# Minibinder mutations against carbon monoxide dehydrogenase

The target is carbon monoxide dehydrogenase from Chloroflexota, possibly a single domain of it.

Target sequence: MKLSGTHKFKATSAQVFTAILTPAVLQAASGANGVEFVNPNTLRVEITTPLPGLKGPYELFLNIVNRQDPSYLELQLTRQGRGGSINALAKISLADEVGGSLLTYDANADLEGTVAIANNPLGQGLVKNSLNGFFKNLEKEIEKAYV

Starting binder: DYDYDDQPEFFKDDSLNIIFRQLNDDGDFRVDFFYFENYYDEDYTYESETIYLSDDDDDNGNYAFVAVILLLLLADYDPDDEDSRLYLYFYDDQ

All structures and outcomes are computed rather than measured, with each effect inferred by comparing predicted interfaces.

## Trial 1

The starting binder receives p.Phe20Arg and p.Ile51Glu. Phe20 rests against target Leu126, and Ile51 grazes target Leu51. The short version for this pair: likely worse binding. The variant cannot be placed reliably, plausibly because charged side chains suit these leucines poorly. The starting design remains the running best.

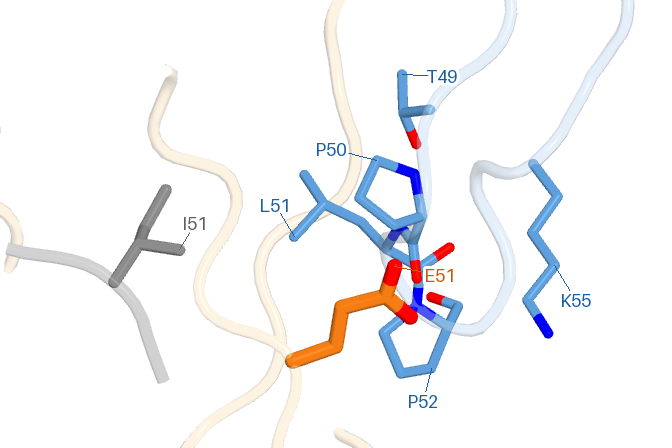
Mutation p.Ile51Glu, overlaid on the earlier design's pose near target Leu51 and Pro52, with the old side chain gray, the new one orange and target residues blue. Here and below, any dashes link polar atoms that lie close in one sampled model; the text follows the consensus of the predictions, so the two can differ.

## Trial 2

Mutations p.Tyr63Gln and p.Phe65Arg replace helix residues that contact target Leu51 and target Ser30, Gly31 and Ile47, respectively. Together they make predicted binding weaker. Again the binding geometry is uncertain. Polar replacements may cover this largely nonpolar surface less well, and neither is kept.

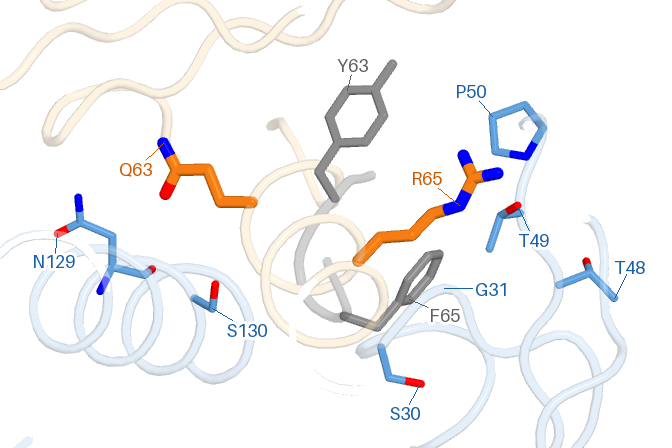
Mutations p.Phe65Arg and p.Tyr63Gln near target Ser30, Gly31 and Thr49.

## Trial 3

This trial combines p.Phe29Leu, p.Asp55Ala and p.Asp57Gly. Phe29 lies against target Leu122 and Gly125; Asp55 makes a backbone hydrogen bond to target Lys136, which Asp57 only brushes. The resulting binder is predicted to hold the target much more tightly.

Leu29 now meets target Gly125 and Leu126, and Ala55 makes a backbone hydrogen bond to target Asn132. Binder Asp58 gains a salt bridge to target Lys136, while binder Leu53 and Asn60 hydrogen-bond to target Asn129. A less acidic, more flexible loop may settle better along the target helix, although no mutation is isolated. All three enter the running best.

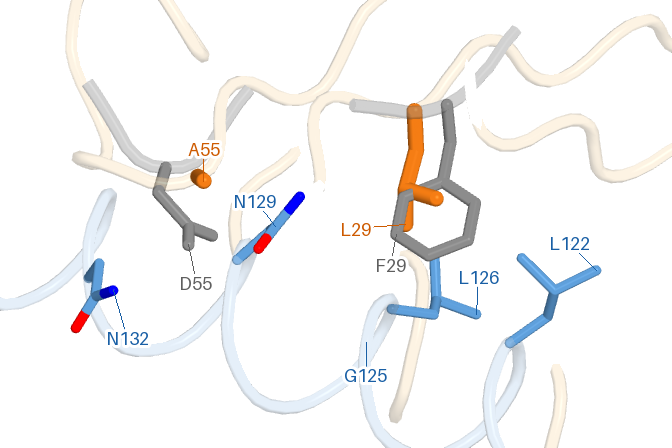
Mutations p.Phe29Leu and p.Asp55Ala near target Gly125, Leu126 and Asn132.

## Trial 4

Mutation p.Gly57Ser alters a loop residue skimming target Asn129, Asn132, Gly133 and Lys136, while p.Ala64His alters a helix residue touching target Phe134. The model indicates impaired binding. His64 reaches target Ser130 and Gly133, but binder Leu53 and Ala55 lose their backbone hydrogen bonds to the target. Either mutation could displace the loop; both are dropped.

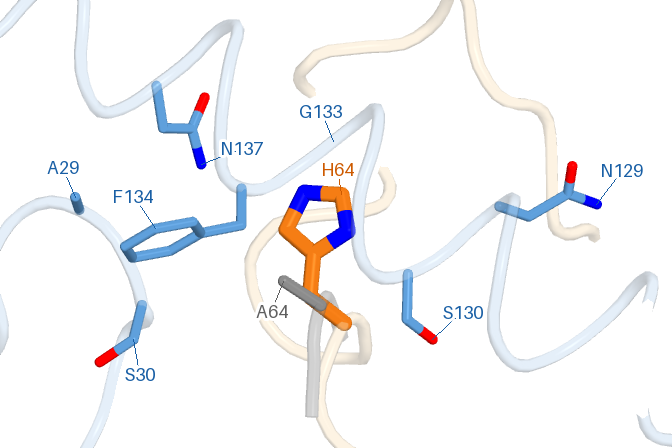
Mutation p.Ala64His near target Ser130, Gly133 and Phe134.

## Trial 5

The mutations are p.Leu29Phe, p.Gly61Tyr and p.Phe65Val. Leu29 contacts target Gly125 and Leu126, Gly61 makes a backbone hydrogen bond to target Asn137, and Phe65 covers target Ser30, Gly31, Ile47 and Thr49. In short, binding is likely much worse. No dependable complex emerges, so contacts cannot explain the result, though tyrosine might disrupt a turn that needs glycine. None is kept.

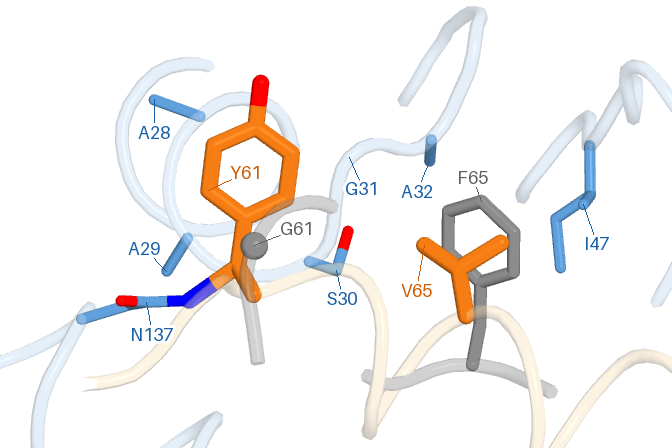
Mutations p.Phe65Val and p.Gly61Tyr near target Ser30, Ile47 and Asn137.

## Trial 6

Here p.Tyr35Leu, p.Ala64Leu and p.Tyr77His are combined. Tyr35 touches target Pro52 and Gly53, Ala64 touches target Phe134, and Tyr77 bonds backbone to backbone with target Gly83. These mutations leave predicted binding about the same. Leu64 extends to target Gly133 and Asn137, Leu35 loses target Gly53, and His77 preserves the backbone bond. Gains and losses may cancel, and the running best stands.

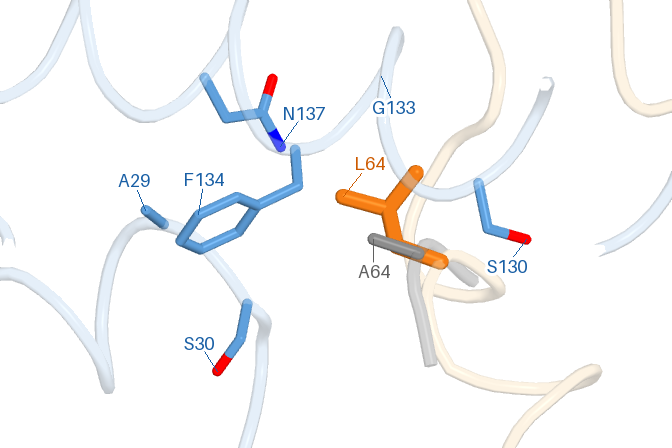
Mutation p.Ala64Leu near target Gly133, Phe134 and Asn137.

## Trial 7

Mutations p.Leu29Phe, p.Ala67Leu and p.Tyr77Phe act on residues facing target Gly125 and Leu126, Leu126 and Val127, and Gly83, respectively. This variant is expected to bind much more loosely. Leu67 loses target Val127, Phe29 trades target Gly125 for Leu122, and binder Asn60 and Gly61 lose hydrogen bonds to the target. Extra bulk at position 67 may push the helices apart. The set is discarded.

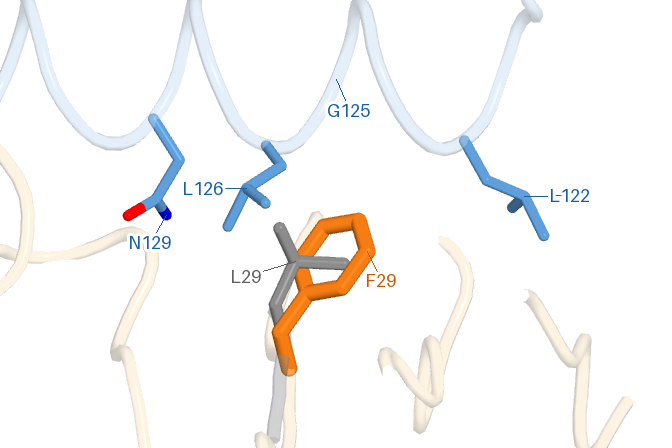
Mutation p.Leu29Phe near target Leu122, Gly125 and Leu126.

## Trial 8

Mutation p.Asn17Ile, at a strand position without lasting target contact, accompanies p.Leu29Phe and p.Tyr77His, whose original residues meet target Gly125 and Leu126, and target Gly83, respectively. The model reports essentially unaltered binding. Phe29 keeps both contacts and adds target Asn129, while His77 retains the backbone bond. Phenylalanine at 29 therefore seems insufficient to explain trials 5 and 7. Nothing is carried forward.

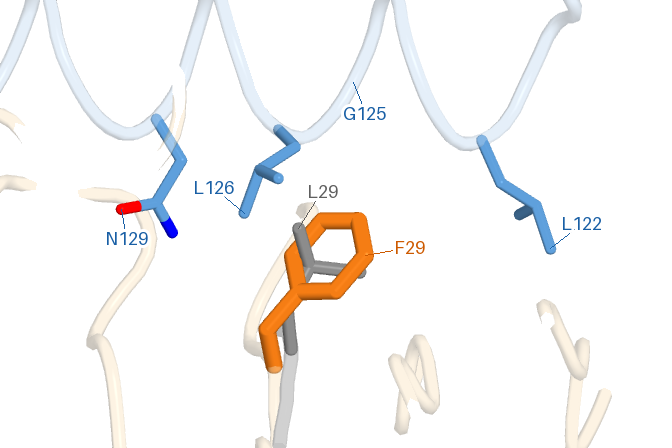
Mutation p.Leu29Phe near target Gly125, Leu126 and Asn129.

## Trial 9

This trial introduces p.Leu53Ile, p.Phe65Val and p.Ile69Ala. Leu53 makes a backbone hydrogen bond to target Asn129, Phe65 covers target Ser30, Gly31, Ile47 and Thr49, and Ile69 touches target Ile47, Leu54 and Tyr58. The short version: likely better binding.

Ile53 keeps its bond and adds contact with target Leu126. Val65 exchanges target Thr49 for Ala32, and Ala69 retains target Leu54 and Tyr58. Smaller helix side chains may allow a closer fit, and valine alone probably does not explain trial 5. All three join the running best.

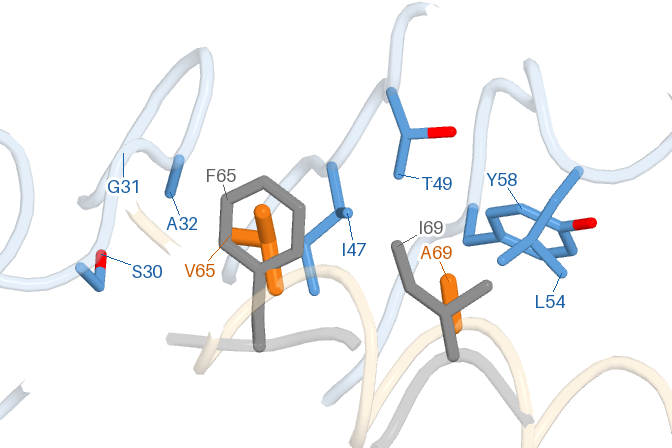
Mutations p.Phe65Val and p.Ile69Ala near target Ala32, Ile47, Leu54 and Tyr58.

## Trial 10

The mutations are p.Leu29Tyr, p.Ala55Thr and p.Val65Leu. Leu29 meets target Gly125 and Leu126, Ala55 bonds to target Asn132, and Val65 sits against target Ser30, Gly31, Ala32 and Ile47. The combination weakens modelled binding. Tyr29 shifts to target Leu122, Thr55 gives up its hydrogen bond to lie against target Leu122, Gly125 and Leu126, and Leu65 loses target Ala32. The larger residues may force a poorer arrangement, and none is retained.

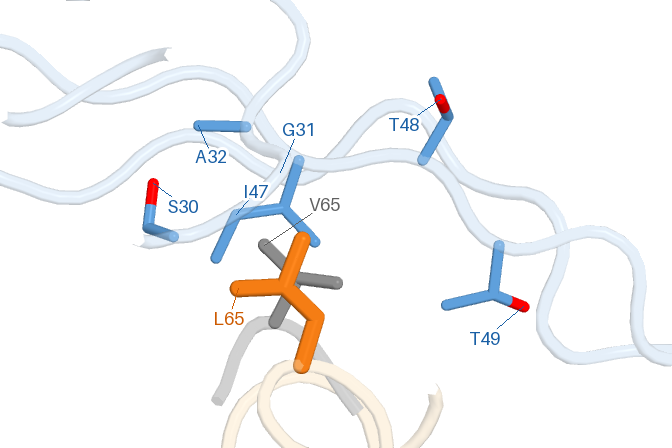
Mutation p.Val65Leu near target Ser30, Ala32 and Ile47.

## Trial 11

Mutations p.Glu49Asp, p.Asp56Glu and p.Phe90Trp replace residues contacting target Leu51 and Pro52, Lys136, and Ile117, Asn120 and Leu122, respectively. The variant is predicted to bind more loosely. Both acidic residues keep their partners, but Trp90 trades target Ile117 for Ala118 and Gly123, and binder Asp58 loses its salt bridge to target Lys136. These losses may outweigh new backbone hydrogen bonds elsewhere. The running best is unchanged.

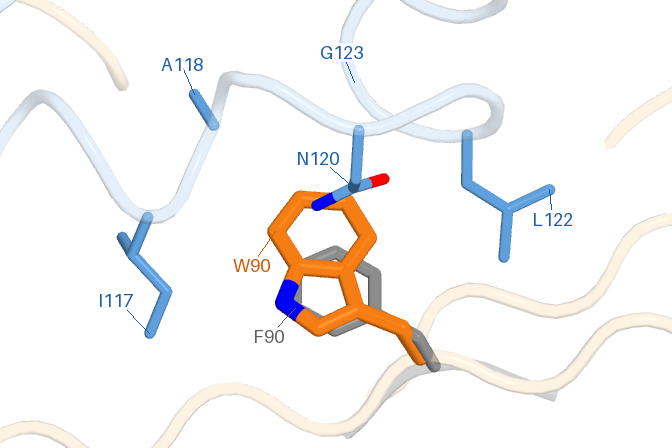
Mutation p.Phe90Trp near target Ile117, Ala118 and Leu122.

## Trial 12

Here p.Phe33Tyr and p.Ile51Val accompany p.Val65Leu. Phe33 touches target Leu51 and Leu54, Ile51 touches target Leu51, and Val65 touches target Ser30, Gly31, Ala32 and Ile47. The model points to severely impaired binding. Tyr33 adds target Pro52 and Gly53, but Leu65 loses target Ser30 and Ala32, and binder Phe20 leaves target Leu122 and Leu126. This suggests that the sheet shifts unfavorably. All are dropped.

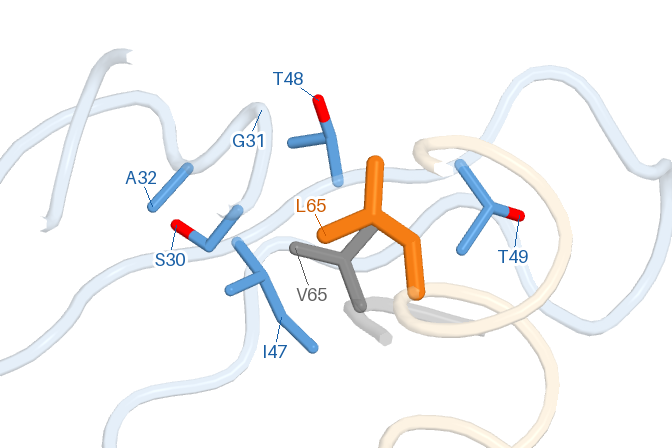
Mutation p.Val65Leu near target Ser30, Gly31, Ala32 and Ile47.

## Trial 13

This trial combines p.Asp28Tyr, p.Leu72Phe and p.Phe90Ser. Asp28 grazes target Asn129, Leu72 contacts target Tyr58, Leu60 and Arg79, and Phe90 covers target Ile117, Asn120 and Leu122. In brief, binding is likely far worse. Phe72 additionally reaches target Leu77 and Ile86, but Tyr28 makes no stable contact and Ser90 only skims target Leu122. Binder Phe20 and Gln22 also leave that leucine, so its exposure is a plausible cause. None is kept.

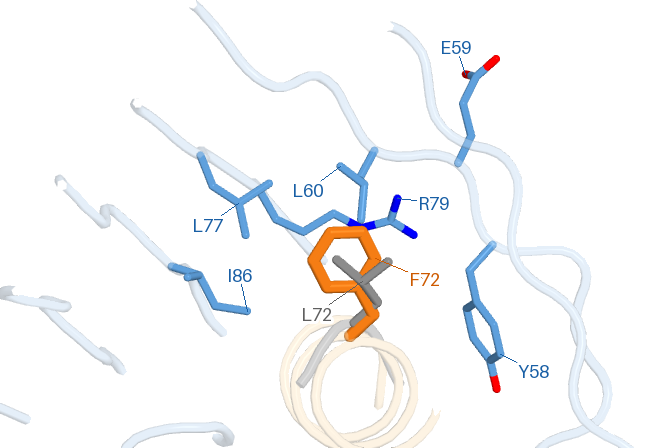
Mutation p.Leu72Phe near target Tyr58, Leu60, Arg79 and Ile86.

## Trial 14

Mutations p.Gln22Tyr, p.Leu29Trp and p.Val65Phe enlarge residues touching target Leu122, Gly125 and Leu126, and Ser30, Gly31, Ala32 and Ile47, respectively. They make computed binding much weaker. Phe65 adds target Val45 and Trp29 reaches target Leu122, but Tyr22 disengages and binder Phe90 loses target Ile117 and Asn120. Crowding around target Leu122 may be responsible. The running best stays.

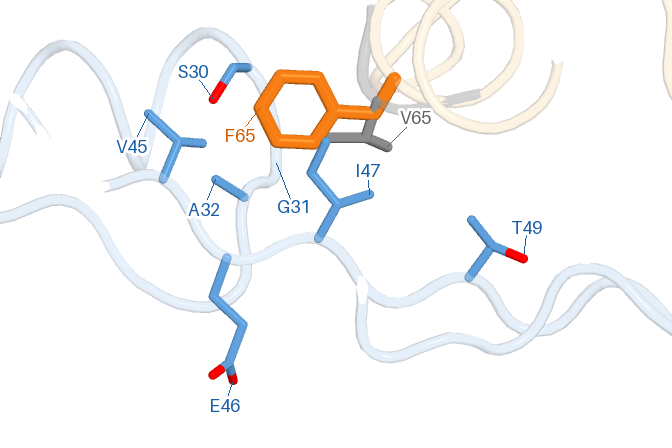
Mutation p.Val65Phe near target Ala32, Val45 and Ile47.

## Trial 15

Mutations p.Ala64Leu and p.Tyr77His are paired. Ala64 makes only glancing contact with target Ser30, Ser130 and Phe134, and Tyr77 bonds to the backbone of target Gly83. This binder is predicted to grip the target more tightly.

Leu64 nestles against target Ser130, Leu131 and Phe134, and His77 keeps the backbone bond, although binder Asp58 loses its salt bridge to target Lys136. Leucine plausibly fills an underoccupied hydrophobic site, but its effect is not isolated. The neutral result in trial 6 may reflect the accompanying p.Tyr35Leu or the earlier background. Both mutations are kept.

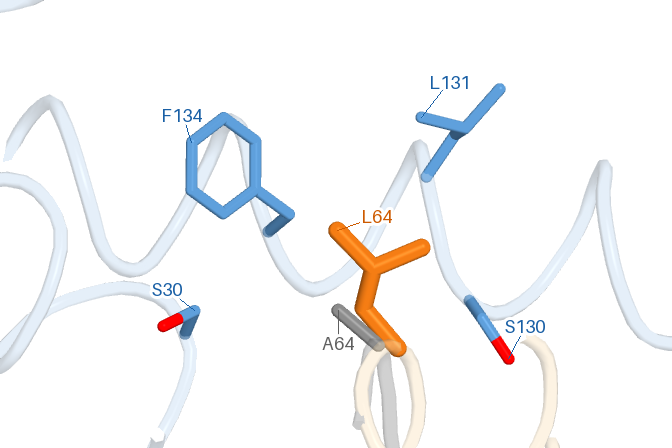
Mutation p.Ala64Leu near target Ser130, Leu131 and Phe134.

## Final design

The overall best carries the mutations of trials 3, 9 and 15. Its interface is modelled with confidence, and it is predicted to bind far better than the start.

Final binder: DYDYDDQPEFFKDDSLNIIFRQLNDDGDLRVDFFYFENYYDEDYTYESETIYISADGDDNGNYLVVAVALLLLLADHDPDDEDSRLYLYFYDDQ

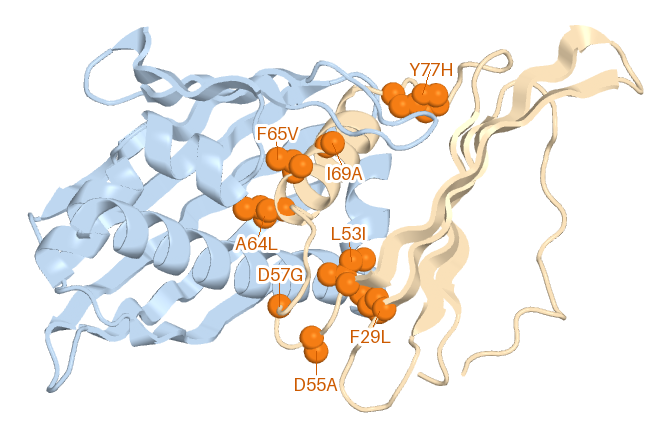
The final complex, with the target pale blue, the binder pale orange and side chains that differ from the start as orange spheres.

## What the predictions favor

The predictions favor a hydrophobic binder helix with carefully sized side chains: leucine at 64 against target Leu131 and Phe134, valine at 65 against target Ala32 and Ile47, and alanine at 67 and 69. Binder Leu72, Leu73 and Leu74 extend this surface, and Asp76 and Asp78 pair with target Arg79 and Arg82.

On the binder sheet, Phe20, Leu29, Ile53 and Phe90 provide nonpolar cover for target Leu122 and Leu126, while Phe33, Tyr35 and Ile51 cover the target loop from Leu51 to Leu54. Small residues at binder 55 and 57 accompany favorable backbone bonding to the target helix.

Since mutations come in groups, individual preferences remain inferences. The predictions argue against charge at binder 20, 51 or 65, replacing Phe90 with serine or tryptophan, and enlarging Gly61, Ala67 or, in the later background, Val65. Extra contacts from a bigger side chain often come with losses elsewhere.